Side-chain changes in a minibinder directed at rabbit gastrotropin

The starting design was an 89-residue, four-helix minibinder modelled against gastrotropin from Oryctolagus cuniculus. All structures and binding outcomes described here were predicted, not measured.

Target sequence: AFTGKFEMESEKNYDEFMKLLGLPSDVVEKSRNIKIVTEIKQDGQDFTWSHHYSGGQIMTNKFTIGKESEIQTFGGKKFKAVVNMEGGKVVANFPNYQHTSEIKGDKLVEVSSIGGVTYERVSKRLA

Starting design: SRKKELIRMFRNMRNFLVEEMRKQVKEGEEDAVEEFYDDFEEVLEKYENGEISEEEFQRALIRVLAKFAKYMSPSAVYLFIEDLIMLRQ

Modelled complex:
């Protein structure tokens, strides 16, 4: 289902989403459309989810659907979160932030939300 | 505690960004890395000492990012932004 490698190809609403955080336009422009490769290994309800950034950085998290898991940010902040599967979407809820992921056709579609403002990232499956 | 964890997290981010900026700066721009470190440390100290709230901490770090982003790679900027998003979570 989710297992695969996906390369970011497009995004929607990045500017509006980042302006919500107070980021100025030149910062937003610099960080728009960066190339991220997402590698997912799904074994039943167990996920290993890795991001490979263009600068060579790799960030990996492991979680089990429906169970409390420890999630880390790049800087090392640790969260205890329950990641759920809802209608074929992987859903992570935080106090003020939601991330969802789903496979639509051959693509990985990720949506980030803060206060009703959303940012969408679409990644193509690599051959 | 939450405050101590956030401070540790963003010291890690600062250290990462210092290393990335050293790769990006040109001859004659080396002082910018030290200025970045000092500006970042001032924000961390203010938060640690209770002089600013968590919300003010995030906004201050966004200002540091805005000031020094030209010395960072796109991926470094993006990673800093992701950590800033999660600061309030």
């Amino acid at each position: 289902a989710f297992t695969g490698k996906f390369e970011m190809e497009s995004e929607k609403n990045y500017d509006e989403f980042m302006k919500l955080l107070g980021l100025p336009s030149d910062v937003v422009e610099k960080s728009r459309n960066i190339k991220i490769v997402t590698e997912i290994k799904q074994d039943g309800q167990d996920f290993t989810w890795s991001h490979h950034y263009s600068g060579g950085q790799i960030m990996t998290n492991k979680f089990t659907i429906g169970k409390e898991s420890e999630i880390q940010t790049f800087g090392g902040k640790k969260f205890k979160a329950v990641v759920n599967m809802e209608g074929g979407k992987v859903v992570a809820n935080f106090p003020n932030y939601q991330h969802t992921s789903e496979i639509k056709g051959d693509k990985l579609v990720e949506v980030s939300s803060i206060g009703g403002v959303t940012y969408e990232r679409v990644s193509k499956r690599l051959a | 505690s939450r405050k101590k964890e956030l401070i540790r997290m963003f010291r890690n981010m600062r250290n990462f960004l210092v290393e990335e900026m050293r790769k990006q700066v040109k001859e004659g721009e080396e002082d910018a890395v030290e200025e970045f470190y000092d500006d970042f440390e001032e924000v961390l100290e203010k938060y640690e000492n209770g002089e600013i709230s968590e919300e003010e901490f995030q906004r201050a770090l966004i200002r540091v990012l805005a000031k020094f982003a030209k010395y960072m790679s796109p991926s470094a900027v993006y990673l800093f932004i992701e950590d800033l998003i999660m600061l309030r979570q």

Binder helix 4 supplied most of the interface. Its Y78 lay among target Y14, S31, I34, I36 and Y53, while I81, I85 and M86 met largely hydrophobic surfaces. Helix 1 ran along target T73 to K77, and helix 3 and the following loop lay against target L23, P24, V27 and K30. Each variant was made from, and compared with, the best design up to that point, called the working design.

Variant 1 combined E5D, P74G and Y78R, and its predicted affinity showed no real departure from the start. In helix 4, R78 formed a salt bridge with target E11, while G74 only grazed target K30. Binder S75 lost its hydrogen bonds to target G55 and Q57, so gains and losses may have cancelled. The starting design was retained.

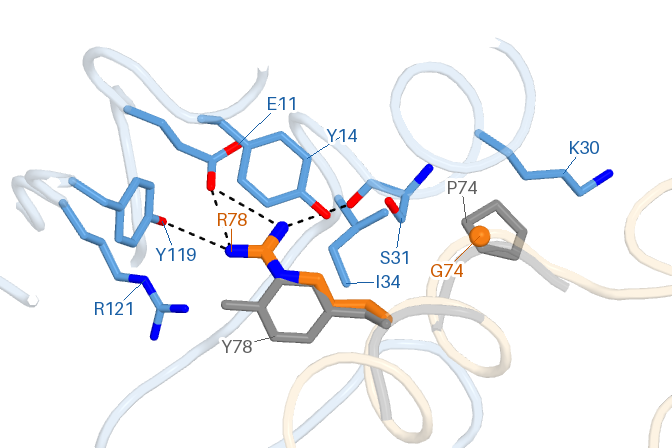
Y78R and P74G near target E11, Y14, K30 and R121, with old side chains gray, new ones orange and target residues blue. Only one of the repeated predictions is pictured each time, with dashes for its possible hydrogen bonds; the description keeps to bonds found in a majority of the models.

Variant 2 carried A69V and Y78R, and predicted binding improved. In the loop after helix 3, V69 kept alanine's backbone hydrogen bond to target K30 and added packing against V27 and K30, plausibly through its larger hydrophobic surface. R78 gave up tyrosine's contacts with target I36, Y53 and R121 for the E11 salt bridge and hydrogen bonds to Y119 and the S31 backbone, although it lay near the like charge of R121. Both changes were carried forward.

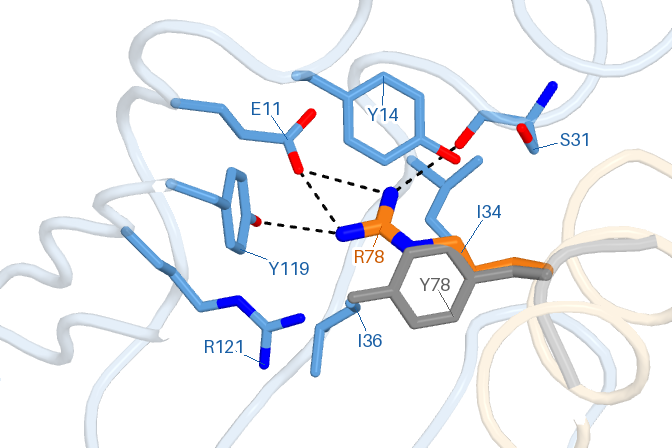
Y78R among target E11, Y14, S31, Y119 and R121.

For variant 3, with D39V and R78Y, the modelled association was on par with the working design. Binder position 39, in helix 2, lay off the interface, and the restored tyrosine traded the salt bridge for its former packing and hydrogen bond to target R121. This suggested that V69 accounted for much of the preceding gain. Neither change was kept.

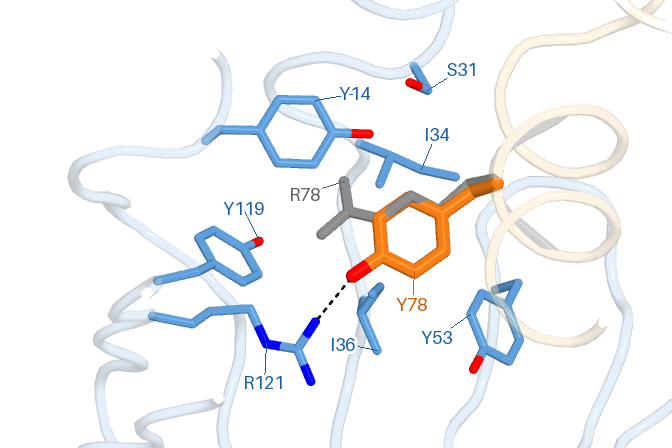
R78Y among target Y14, I34, I36, Y53 and R121.

The computed grip of variant 4, carrying E41S and E82N, probably loosened. Binder position 41 had no lasting target contact. In helix 4, N82 preserved the hydrogen bond to target Y53 but lost glutamate's packing there and its salt bridge with R121. Removing a negative charge beside that arginine may have been the cost, and the pair was dropped.

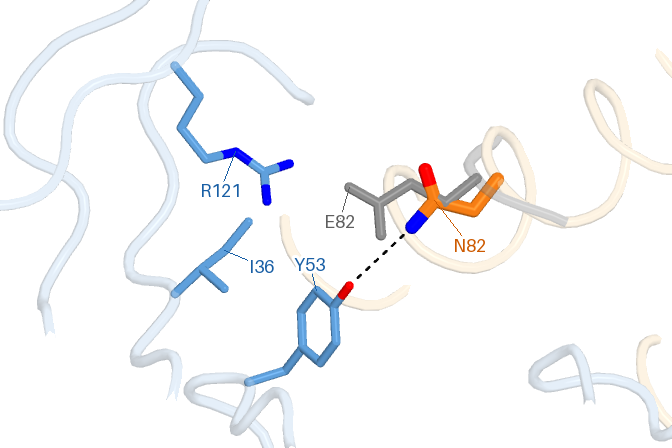
E82N beside target I36, Y53 and R121.

Variant 5, N12Q with P74H, was a predicted impairment and was discarded. In helix 1, the longer Q12 lost asparagine's hydrogen bond to the target G75 backbone. H74 lay against target K30 as proline had, but binder V69 and V77 lost contact with target V27 and S31, respectively. Either change could have been responsible.

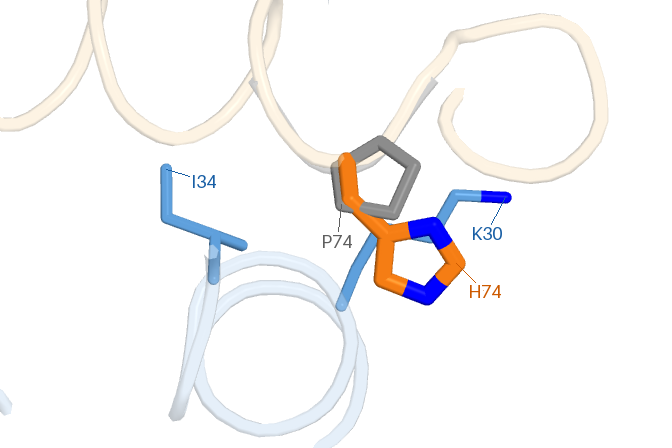
P74H beside target K30 and I34.

In variant 6, F68Y and P74G were predicted to be slightly beneficial. Neither aromatic residue at binder position 68, in helix 3, engaged the target steadily, and glycine only brushed target K30, where proline had rested. The contacts did not explain the gain. Both changes entered the working design.

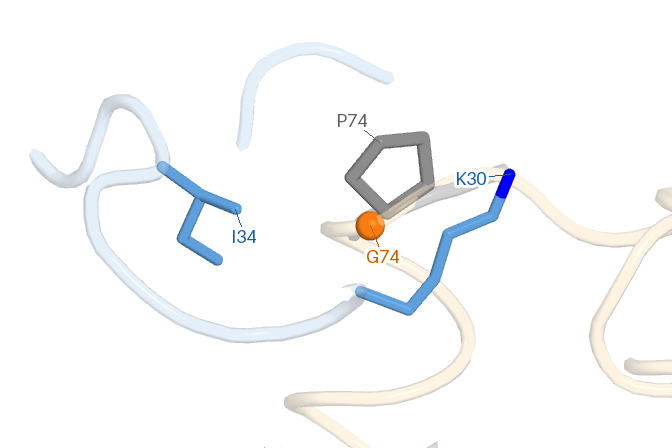
P74G beside target K30 and I34.

Variant 7 introduced E41S, E45R and L65V, and predicted affinity improved slightly. Binder positions 41 and 45, in helix 2, lay off the interface, and the shorter V65 in helix 3 lost leucine's contact with target V27. Binder M9 regained contact with target T73, but no clear cause emerged. All three changes were kept.

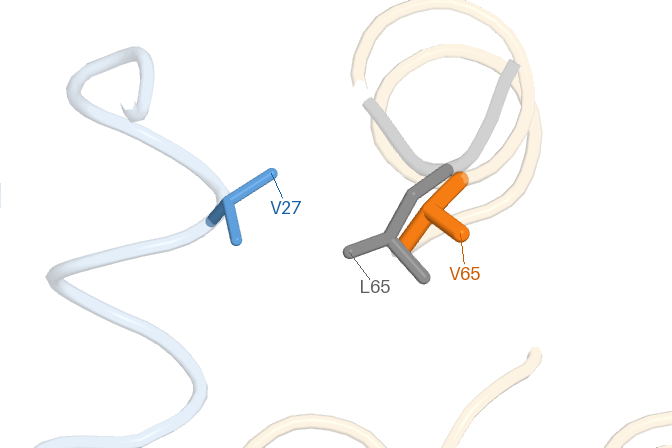
L65V beside target V27.

With E5D, E48R and Q58G in variant 8, predicted binding held steady. The shorter D5 in helix 1 lost the salt bridge that E5 by then made with target K77, and the other two positions had no persistent contacts. That bridge was apparently dispensable, or offset by new contacts between binder Q89 and target N96. The working design stood.

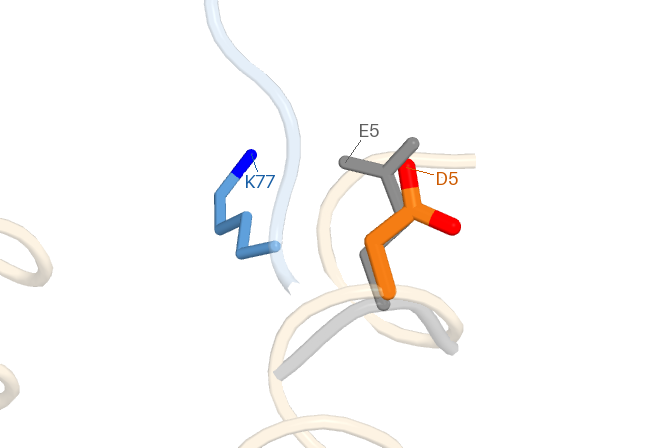
E5D beside target K77.

For variant 9, bearing M13I and E34K, the computed association matched that of the working design. In helix 1, I13 settled against target G75, which methionine had only skimmed, while binder M9 lost target T73. K34 in helix 2 stayed clear of the interface. Packing seemed merely redistributed, and neither change was adopted.

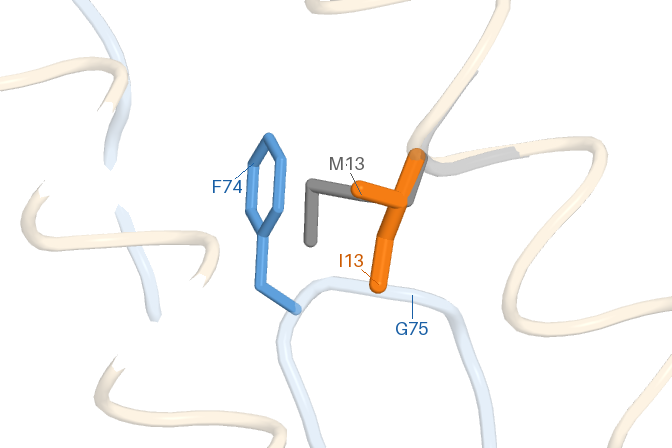
M13I beside target F74 and G75.

The modelled grip of variant 10, with the reversions V69A and R78Y, loosened greatly. Binder V69 had covered target D26, V27 and K30, whereas alanine scarcely reached K30, and tyrosine gave up the salt bridge to target E11. Because R78Y had been tolerated in variant 3, losing valine was the likelier cause, though the background differed and the changes may have compounded. V69 and R78 were retained.

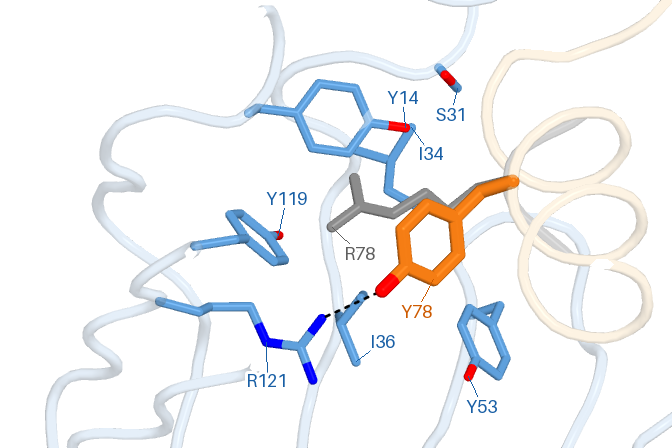
R78Y among target Y14, S31, I36, Y53 and R121.

Variant 11, E5D with R8N, was predicted to make little difference. In helix 1, D5 touched target K77 without a salt bridge, and N8 lost arginine's hydrogen bond to the target G76 backbone. These polar links therefore appeared to contribute little. The pair was not kept.

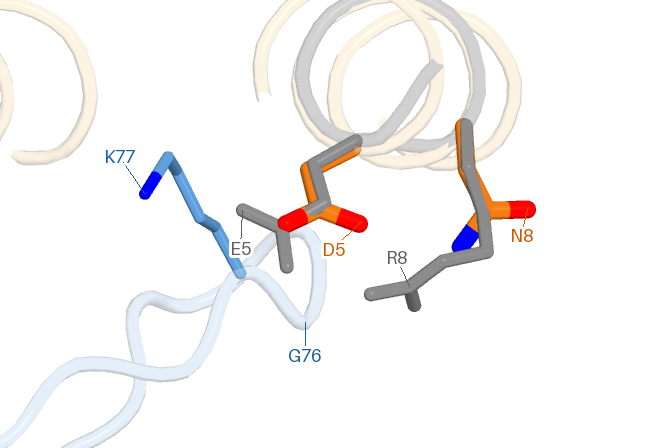
E5D and R8N beside target G76 and K77.

In variant 12, R8T and M86F were predicted to be neutral for binding. In helix 4, F86 kept methionine's contacts with target T73 and F79 and also reached F94 and Y97, while T8 lost the bond to target G76. The aromatic patch seemed to accommodate a ring, but the pair brought no net gain and was set aside.

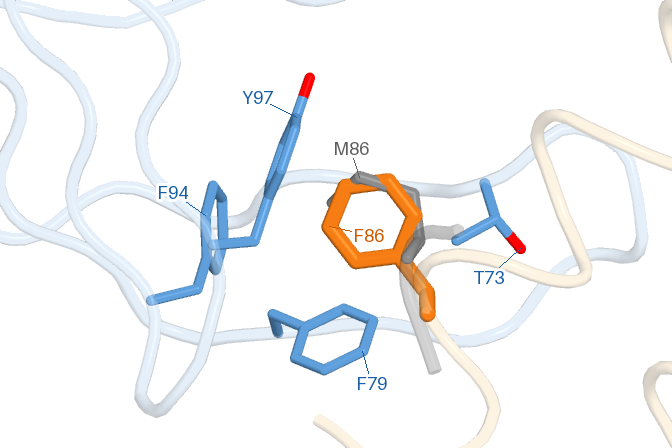
M86F among target T73, F79, F94 and Y97.

Variant 13 carried E82M and Q89L, and predicted affinity was essentially unchanged. M82 lost the hydrogen bond to target Y53 and the salt bridge with R121, while the binder's terminal L89 added target Y97 to its contacts with F79 and F94. Extra hydrophobic packing may have offset the polar losses, or the bridge mattered less than variant 4 implied. Neither change was adopted.

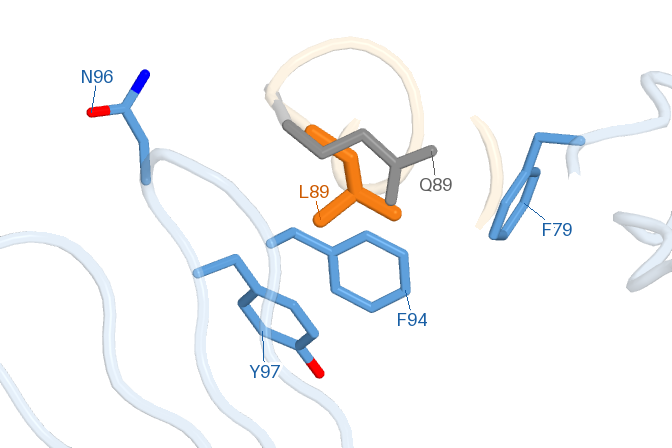
Q89L among target F79, F94, N96 and Y97.

With F16D and L79M in variant 14, computed binding stayed level. Binder F16 in helix 1 and L79 in helix 4 had both lain against target Q57 and F74, and L79 also against Y53. Of that packing, only M79 against F74 remained. Renewed hydrogen bonds from binder S75 to target G55 and Q57 may have compensated. The working design was unchanged.

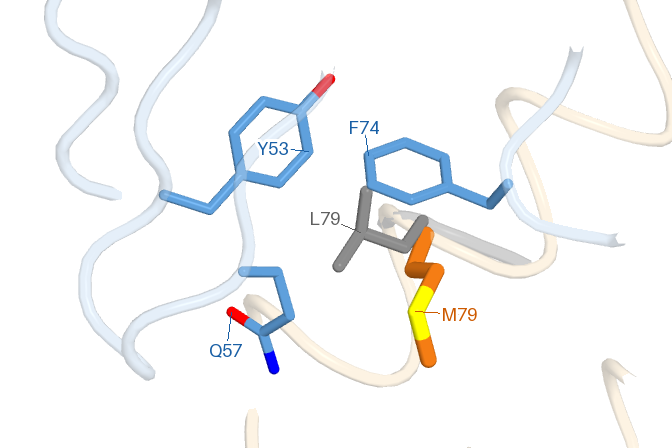
L79M beside target Y53, Q57 and F74.

For variant 15, with R45E, G74P and R78Y, the predicted association was slightly disfavored. Binder position 45 remained off the interface and proline regained target K30, but the salt bridges from binder R78 to target E11 and from binder E82 to target R121 both disappeared. Their loss may have contributed, although no single reversion could be blamed. None was kept.

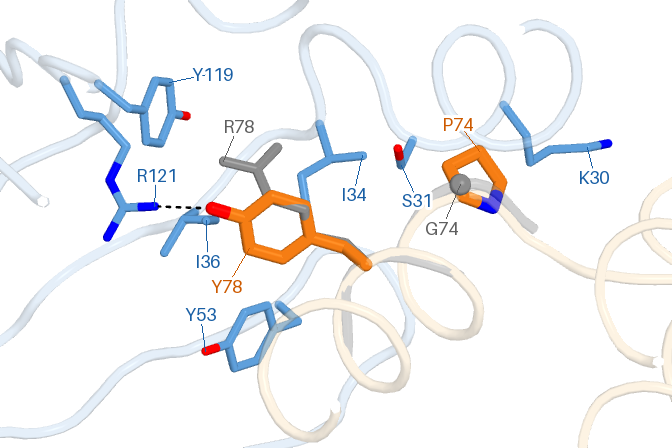
R78Y and G74P among target K30, I34, Y53 and R121.

The computed grip of variant 16, carrying R2E and D83Q, loosened. In helix 1, E2 replaced a like-charge approach to target K77 with a salt bridge, ordinarily a favorable exchange. In helix 4, however, Q83 kept the hydrogen bond to the target G75 backbone but lost aspartate's bond to the F74 backbone and its packing against T73 and F74. The shorter aspartate probably fitted this loop better, and the pair was rejected.

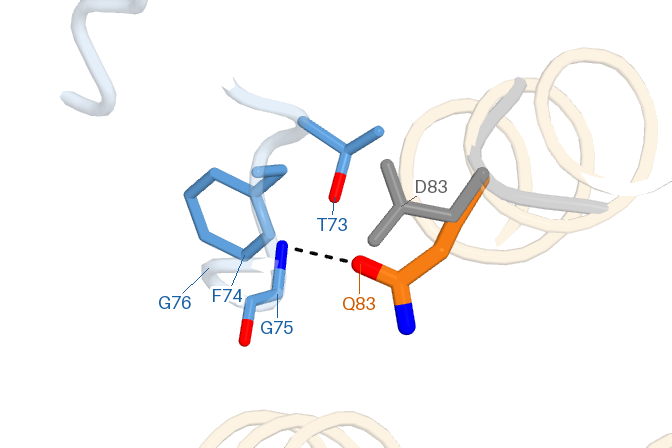
D83Q beside target T73, F74, G75 and G76.

The best design overall was variant 7, which carried E41S, E45R, L65V, F68Y, A69V, P74G and Y78R and was predicted to bind far better than the start.

Final design: SRKKELIRMFRNMRNFLVEEMRKQVKEGEEDAVEEFYDDFSEVLRKYENGEISEEEFQRALIRVVAKYVKYMSGSAVRLFIEDLIMLRQ

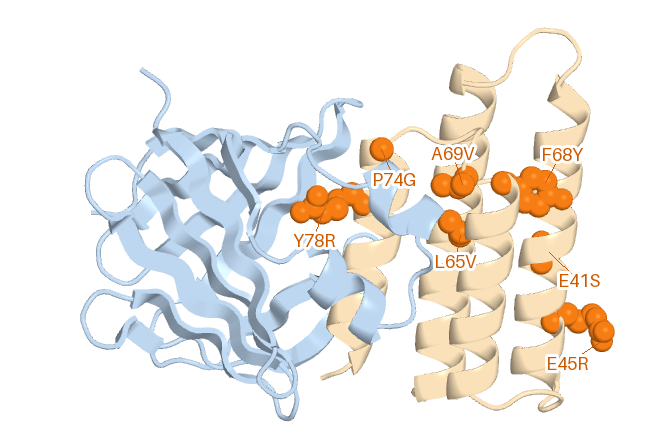
The final complex, with the target pale blue, the binder pale orange and side chains that differ from the start as orange spheres.

Taken together, the predictions favored an interface carried by binder helix 4 and the loop before it, although every variant combined changes and individual roles remained inferences. The best-supported preference was for a branched hydrophobic residue, valine, at binder position 69, against target D26, V27 and K30. At binder position 78, arginine reaching target E11 was present in the best design, but tyrosine did about as well in some backgrounds. The models also favored aspartate at binder position 83 against the target F74 and G75 backbone and, less certainly, glutamate at 82 facing target Y53 and R121. Hydrophobic binder residues I81 and I85 covered target M18, L21 and L23 but were never varied.

Binder positions 86 and 89 accepted phenylalanine and leucine against target F79, F94 and Y97, position 74 accepted glycine, and positions 5, 8, 13, 16 and 79 tolerated the replacements tried. The predictions argued against shrinking binder V69 while reverting R78, against N12Q with P74H, against D83Q even with a new salt bridge elsewhere, and probably against E82N.